# A nanobody against a Flavobacterium hydroxymethyltransferase

A lysine on a loop, long, flexible and positively charged, was the landmark of this site on 3-methyl-2-oxobutanoate hydroxymethyltransferase from Flavobacterium. The surface also included basic residues on strands, a helix and several hydrophobic side chains.

Target sequence: MKKSLFLLVSLFAISSSFSQENEVRKCIDDFFIAFHLKDTTQLKKMCHEEIIMCTVSTKNKGTKLKNDGFDVFLKSIASIPSNVIFLEKLLDYRIEIDGDLAHVWTPYEFFVNEKLSHQGVNSFTLIKEYDNLWKIVYIIDTRKMKSL

Starting nanobody (VHH): QVQLVESGGGSVQAGGSLRLSCAASGKLDDNYAVGWFRQAPGKEREGVAALVVDLQLTYYADSVKGRFTVSLDNAKNTVYLQMNSLKPEDTALYYCAADRGDDDDLLDPANYEYWGQGTQVTVSA

A model of the two together, with the target as the first chain:
Amino acid sequence: MKKSLFLLVSLFAISSSFSQENEVRKCIDDFFIAFHLKDTTQLKKMCHEEIIMCTVSTKNKGTKLKNDGFDVFLKSIASIPSNVIFLEKLLDYRIEIDGDLAHVWTPYEFFVNEKLSHQGVNSFTLIKEYDNLWKIVYIIDTRKMKSL
Amino acid sequence: QVQLVESGGGSVQAGGSLRLSCAASGKLDDNYAVGWFRQAPGKEREGVAALVVDLQLTYYADSVKGRFTVSLDNAKNTVYLQMNSLKPEDTALYYCAADRGDDDDLLDPANYEYWGQGTQVTVSA
Repeated sequence: MKKSLFLLVSLFAISSSFSQENEVRKCIDDFFIAFHLKDTTQLKKMCHEEIIMCTVSTKNKGTKLKNDGFDVFLKSIASIPSNVIFLEKLLDYRIEIDGDLAHVWTPYEFFVNEKLSHQGVNSFTLIKEYDNLWKIVYIIDTRKMKSL
Repeated sequence: QVQLVESGGGSVQAGGSLRLSCAASGKLDDNYAVGWFRQAPGKEREGVAALVVDLQLTYYADSVKGRFTVSLDNAKNTVYLQMNSLKPEDTALYYCAADRGDDDDLLDPANYEYWGQGTQVTVSA
């Protein structure tokens, strides 16, 4: 009886953790679906209203943090011409979850009209709010031109 | 390497318009951004407008927003600066520049690697 109960509790914990990882991954995937569609309404909905977006810059002799501004990001996406098709291809997902906090590390390649533009890594921080929905609260990325 | 040649400068009365051209000898889409810069006598070179080449995102200095437009013609390998409602304070030597990196400040001249020779714009009262 006690061994069987311990096994059931252990299986439930594993299943619950795996389900949370799938939810977080789906949130990231849905964010990029909206991004690729230039759907600024959906992008805003998936993010916390206090989201911080940053870029790590190293070109100006040393490391600098650029705060990009989420509203500026949304306006930029909306202004991209309809004939410009872009794709951010995620190469991996490294997900860590502690309760209502998640972190996702996504190496990526970024394509514009099927031509490689740059590559880098995204670092996402998400929280699970009282409505059980995951919201993105922080994005920071790196960018490097691909060496051919 | 890209070589850049500006043209289209000249003299115009205040309120007039000019269109500058920046013709490139190499493919512009090998560059991340193209920027327009200007330098008035006795002043430092300053960013005016910039374009991210592949996404065609545009950026403007506050002093020119709503009056100037940067655009790209891929077929002609040329970037344009349309300047409307010109003011005497727009008088300067105008340069185009290209940046192959992914810089975060597209209006900072220190971030640009390749430069044209400049074209003079003079706006009289």

Every structure and outcome described here was computed, and none was tested by experiment. Residues are numbered sequentially along each chain, without an antibody numbering scheme. Each round was compared with the reference, the best design up to that point.

## The helix and the basic surface

Round 1 combined L57N, D102T and N111D. In the starting binder, Leu57 of CDR2 lay against target Ser76 and Ile80, while in CDR3 Asp102 rested on target Arg143 and Asn111 grazed target Lys59. Predicted affinity rose, and the variant became the reference. Asn57 hydrogen-bonded to target Ser76, Thr102 made a backbone hydrogen bond with target Arg143, and Asp111 formed salt bridges with target Lys64 and Lys66. Binder Thr58 and Tyr59 also engaged the helix. Charge pairing plausibly helped, although no swap was isolated.

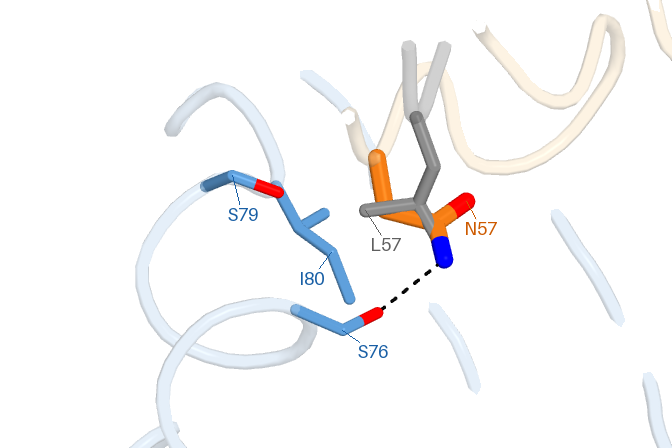
L57N with target Ser76, Ser79 and Ile80, showing the old side chain in gray, the new in orange and the target residues in blue. The close-ups each come from a single predicted structure, whose polar contacts are dashed; the text counts only contacts that most of the models share.

Round 2 introduced D30N, R100Y and G101S. Binder Asp30 had paired with target Lys115, Arg100 had contacted target Leu148, and Gly101 had brushed target Met145. The design was predicted to bind better, and all three swaps were kept. Tyr100 lay against target Lys59 and Met145, with a backbone hydrogen bond to the lysine; Asn30 and Ser101 made only glancing contacts. Binder Thr102 traded its bond with target Arg143 for one with target Ser57. An aromatic ring may have suited this basic surface better than arginine did.

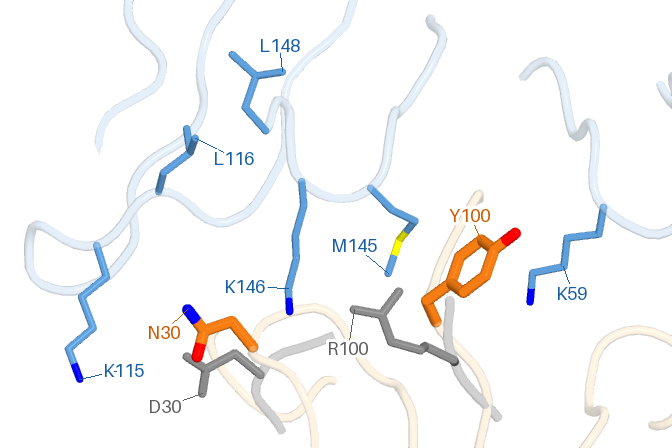
R100Y and D30N with target Lys59, Lys115, Leu116, Met145, Lys146 and Leu148.

Round 3 paired D29G with T58V. Binder Asp29 by then had no lasting partner, and Thr58 made a backbone hydrogen bond with target Ser79. The pair was predicted to be neutral and was not kept. Val58 retained the bond, as might be expected of a main-chain interaction.

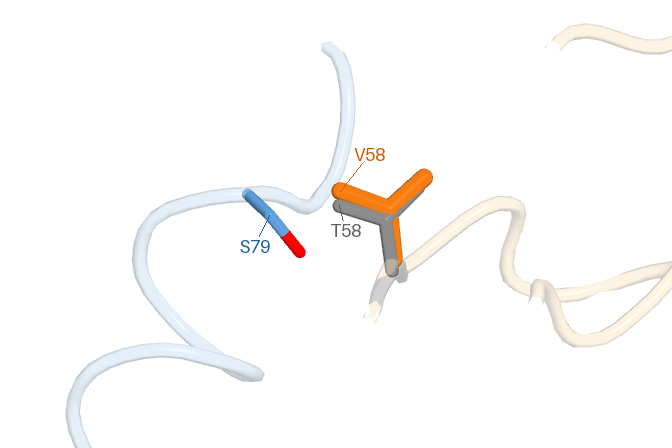
T58V with target Ser79.

Round 4 tried D29Y and D103Q. Binder Asp29 was still unengaged, while Asp103 touched target Thr55 and Lys66 and sat near the like charge of target Asp68. The variant was expected to be a stronger binder and became the reference. Gln103 kept the lysine contact, and Tyr29 found no steady partner. Relief of repulsion was a reasonable explanation, though a contribution from position 29 could not be excluded.

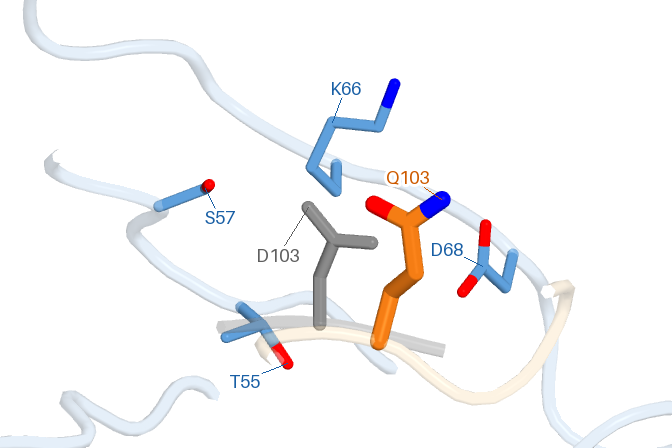
D103Q with target Thr55, Ser57, Lys66 and Asp68.

## Around target Lys59 and Ser117

Round 5 made the single swap D99H, at a binder aspartate that lay along target Lys59 and formed a salt bridge with it. Predicted affinity fell sharply, and the reference stood. His99 had no stable contact, and binder Tyr100 and Asn57 lost their hydrogen bonds. A new bridge from binder Asp111 to the same lysine did not compensate, suggesting that the placement of the negative charge mattered.

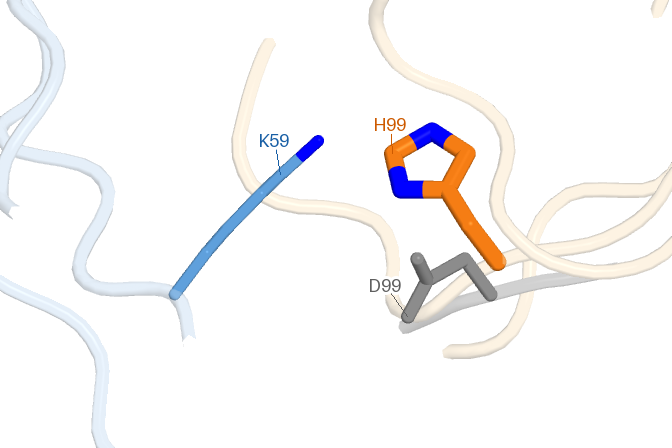
D99H with target Lys59.

Round 6 tested T102V. Binder Thr102 touched target Ser57 and Lys59 and hydrogen-bonded to the serine. Predicted affinity was essentially unchanged, so threonine stayed. Valine, similar in shape but lacking the hydroxyl, kept both contacts without the bond, implying that fit counted for more here than polarity.

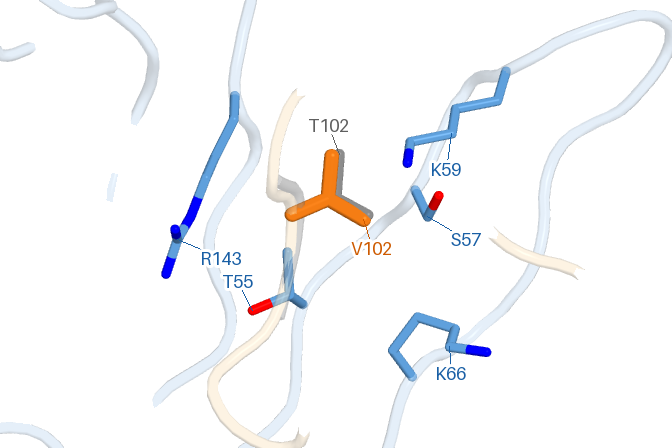
T102V with target Thr55, Ser57, Lys59, Lys66 and Arg143.

Round 7 turned to D54S. Binder Asp54 rested on target Val112 and hydrogen-bonded to target Ser117. The swap was predicted to be strongly deleterious and was dropped. Ser54 still touched the valine but lost the hydrogen bond, probably because its short, neutral side chain could not stand in for a carboxylate.

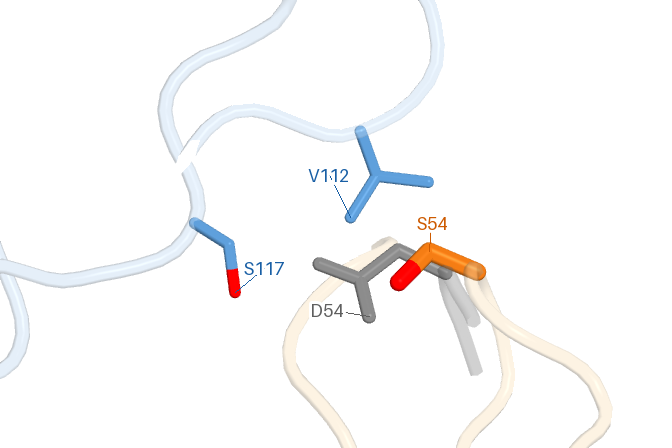
D54S with target Val112 and Ser117.

Round 8 combined T58I, D99T and Y112S. Binder Thr58 had its backbone bond with target Ser79, Asp99 had its bridge to target Lys59, and Tyr112 had no regular partner. The design was predicted to bind far worse and was set aside. Thr99 offered the lysine a hydrogen bond in place of the salt bridge, and neither Ile58 nor Ser112 held a contact. This fitted a need for charge at position 99, although the other swaps may have contributed.

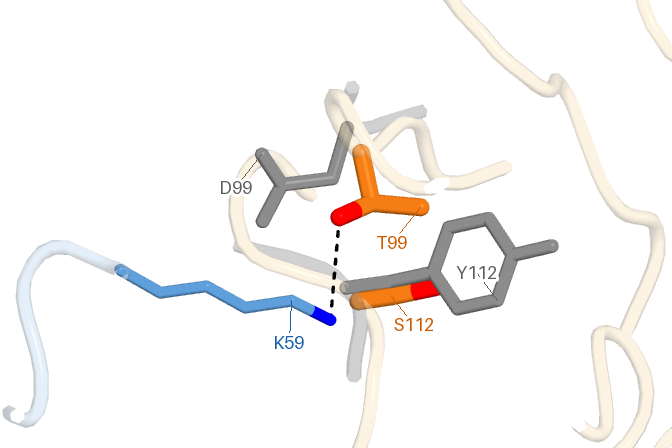
D99T and Y112S with target Lys59.

Round 9 brought N31Y and Y112W. Binder Asn31, in CDR1, hydrogen-bonded to the backbone of target Ser117 and touched target Met145; binder Tyr112 was unengaged. The variant was expected to be a much weaker binder and was not retained. The pose shifted, and neither new ring made steady contact. A bulky ring probably could not reproduce asparagine's close approach to the target backbone.

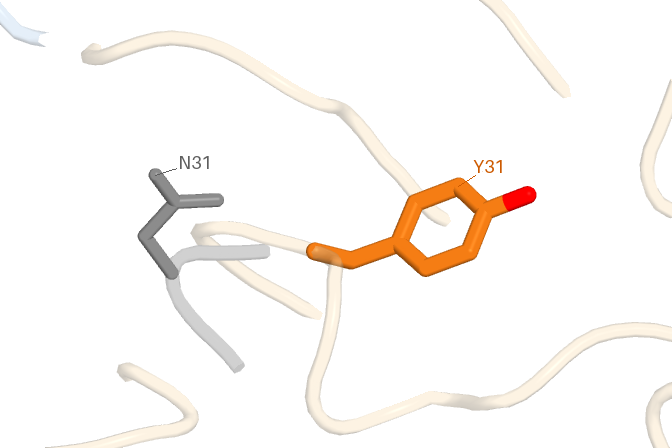
N31Y with the old binder laid onto the new pose, and no target residue near enough to be drawn.

## The hydrophobic patch and the strand lysines

Round 10 examined L55F. Binder Leu55 nestled among target Phe86, Phe110 and Val112. Predicted affinity dropped steeply, and leucine stayed. The complex could not be modelled reliably, so crowding by the larger, more rigid ring remained a conjecture.

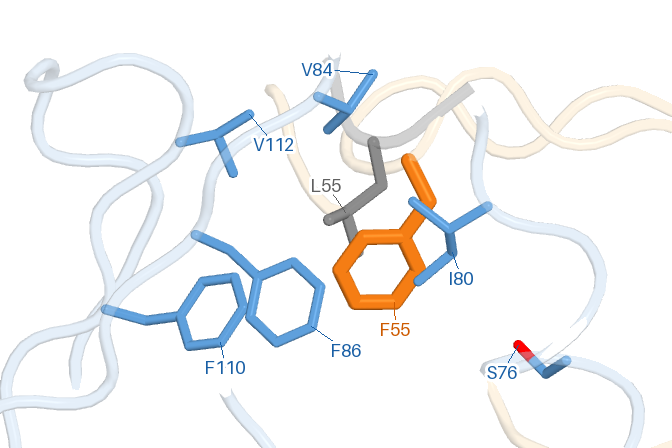
L55F with target Ser76, Ile80, Val84, Phe86, Phe110 and Val112.

Round 11 joined L55F to D111N. Binder Leu55 occupied the same patch, while Asp111 bridged target Lys64 and Lys66 and made a backbone hydrogen bond with target Lys59. The pair was predicted to be highly deleterious and was discarded. Again no dependable pose emerged. Since L55F alone had done as much, the round revealed little about position 111.

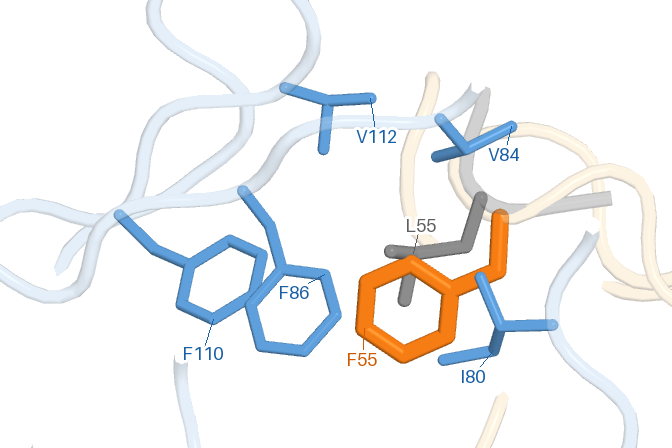
L55F with target Ile80, Val84, Phe86, Phe110 and Val112.

Round 12 tried N31F and D111T, replacing the binder asparagine bonded to target Ser117 and the aspartate paired with target Lys64 and Lys66. The design was predicted to bind much worse, leaving the reference in place. In a shifted pose, Phe31 lacked a steady partner and Thr111 only skimmed target Lys59. Either loss could have been responsible, and new contacts from binder Tyr32 evidently did not make up the difference.

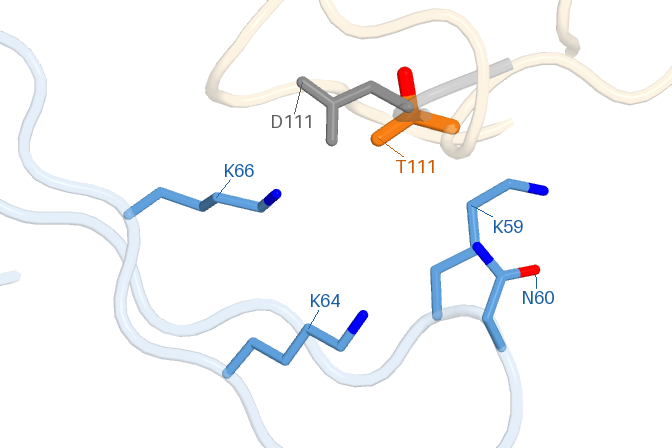
D111T with target Lys59, Asn60, Lys64 and Lys66.

## Near target Val72, Leu116 and Lys66

Round 13 made the swap Y59S, where the binder's tyrosine leaned on target Val72. It was predicted to be beneficial and was carried forward. Ser59 had no lasting target contact, while binder Asp111 settled against target Lys66. Removing the ring may have let the binder sit differently, but the contacts did not clearly explain the gain.

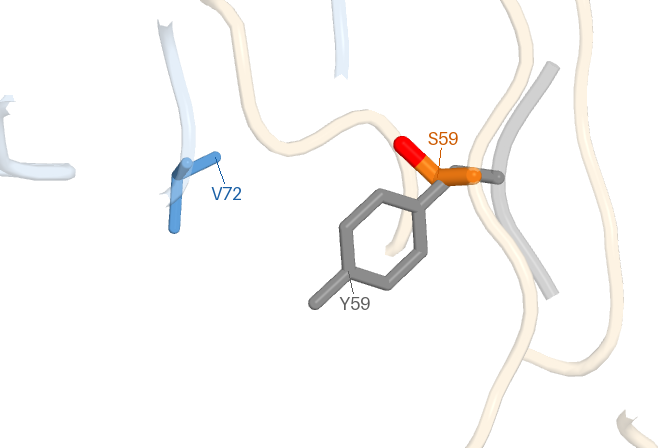
Y59S with target Val72.

Round 14 combined N30I, T58S and S101D. Binder Asn30 lightly touched target Leu116 and Ser117, Thr58 had its backbone bond with target Ser79, and Ser101 grazed target Arg143 and Met145. Predicted affinity fell greatly, and the swaps were dropped. Without a trustworthy pose, the cause could not be assigned.

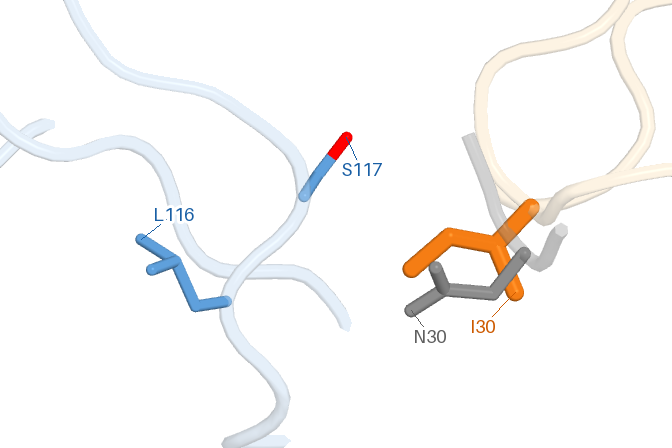
N30I with target Leu116 and Ser117.

Round 15 tested D108I, at a binder aspartate that formed a salt bridge with target Lys66. The variant was expected to be a far weaker binder and was not adopted. Ile108 made no steady contact, and binder Asp105 lost its hold on target Asp68. The bridge may therefore have helped to position this stretch of CDR3.

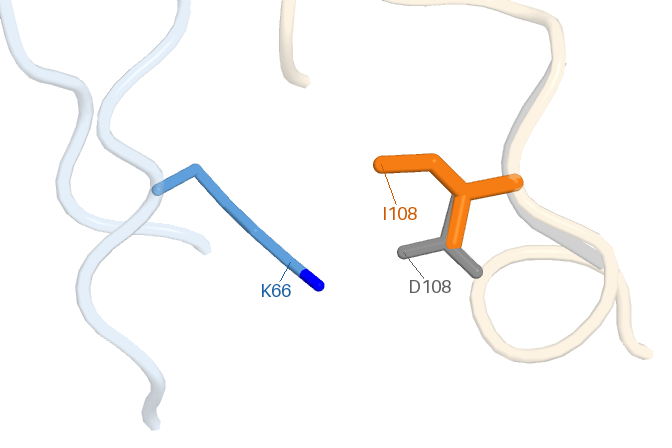
D108I with target Lys66.

## The whole interface

The best design was the reference from round 13, which carried D29Y, D30N, L57N, Y59S, R100Y, G101S, D102T, D103Q and N111D. It was predicted to bind far better than the starting nanobody, and its interface was modelled with confidence.

Final sequence: QVQLVESGGGSVQAGGSLRLSCAASGKLYNNYAVGWFRQAPGKEREGVAALVVDLQNTSYADSVKGRFTVSLDNAKNTVYLQMNSLKPEDTALYYCAADYSTQDDLLDPADYEYWGQGTQVTVSA

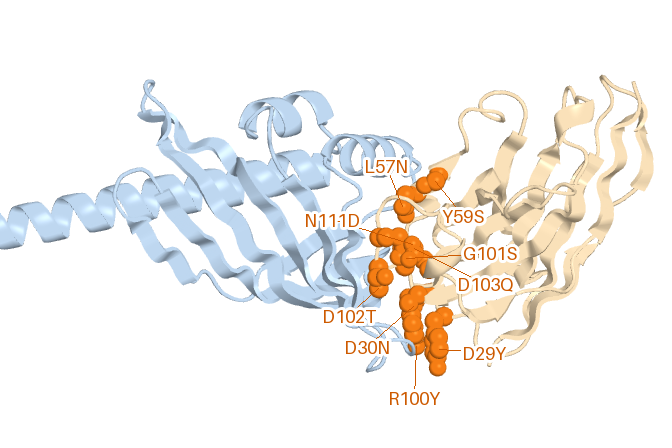
The final complex, with the target in pale blue, the binder in pale orange and the side chains that differ from the start as orange spheres.

The predictions favored acidic CDR3 residues placed against the target's basic ones: binder Asp99 with target Lys59, Asp108 and Asp111 with target Lys66, and Asp104 with target Arg143. Single swaps supported positions 99 and 108, whereas 104 was never varied. In CDR2, the predictions favored Asp54 for its hydrogen bond to target Ser117, Leu55 for the hydrophobic patch, and serine over tyrosine at position 59. Binder position 102 accepted either threonine or valine.

Combined swaps pointed less firmly to binder asparagines at 31 and 57, tyrosine at 100, and an uncharged residue at 103, near target Asp68. The changes to avoid, on these predictions, were removing the binder's carboxylate at 54, 99 or 108, enlarging Leu55 to phenylalanine and, probably, placing an aromatic ring at 31.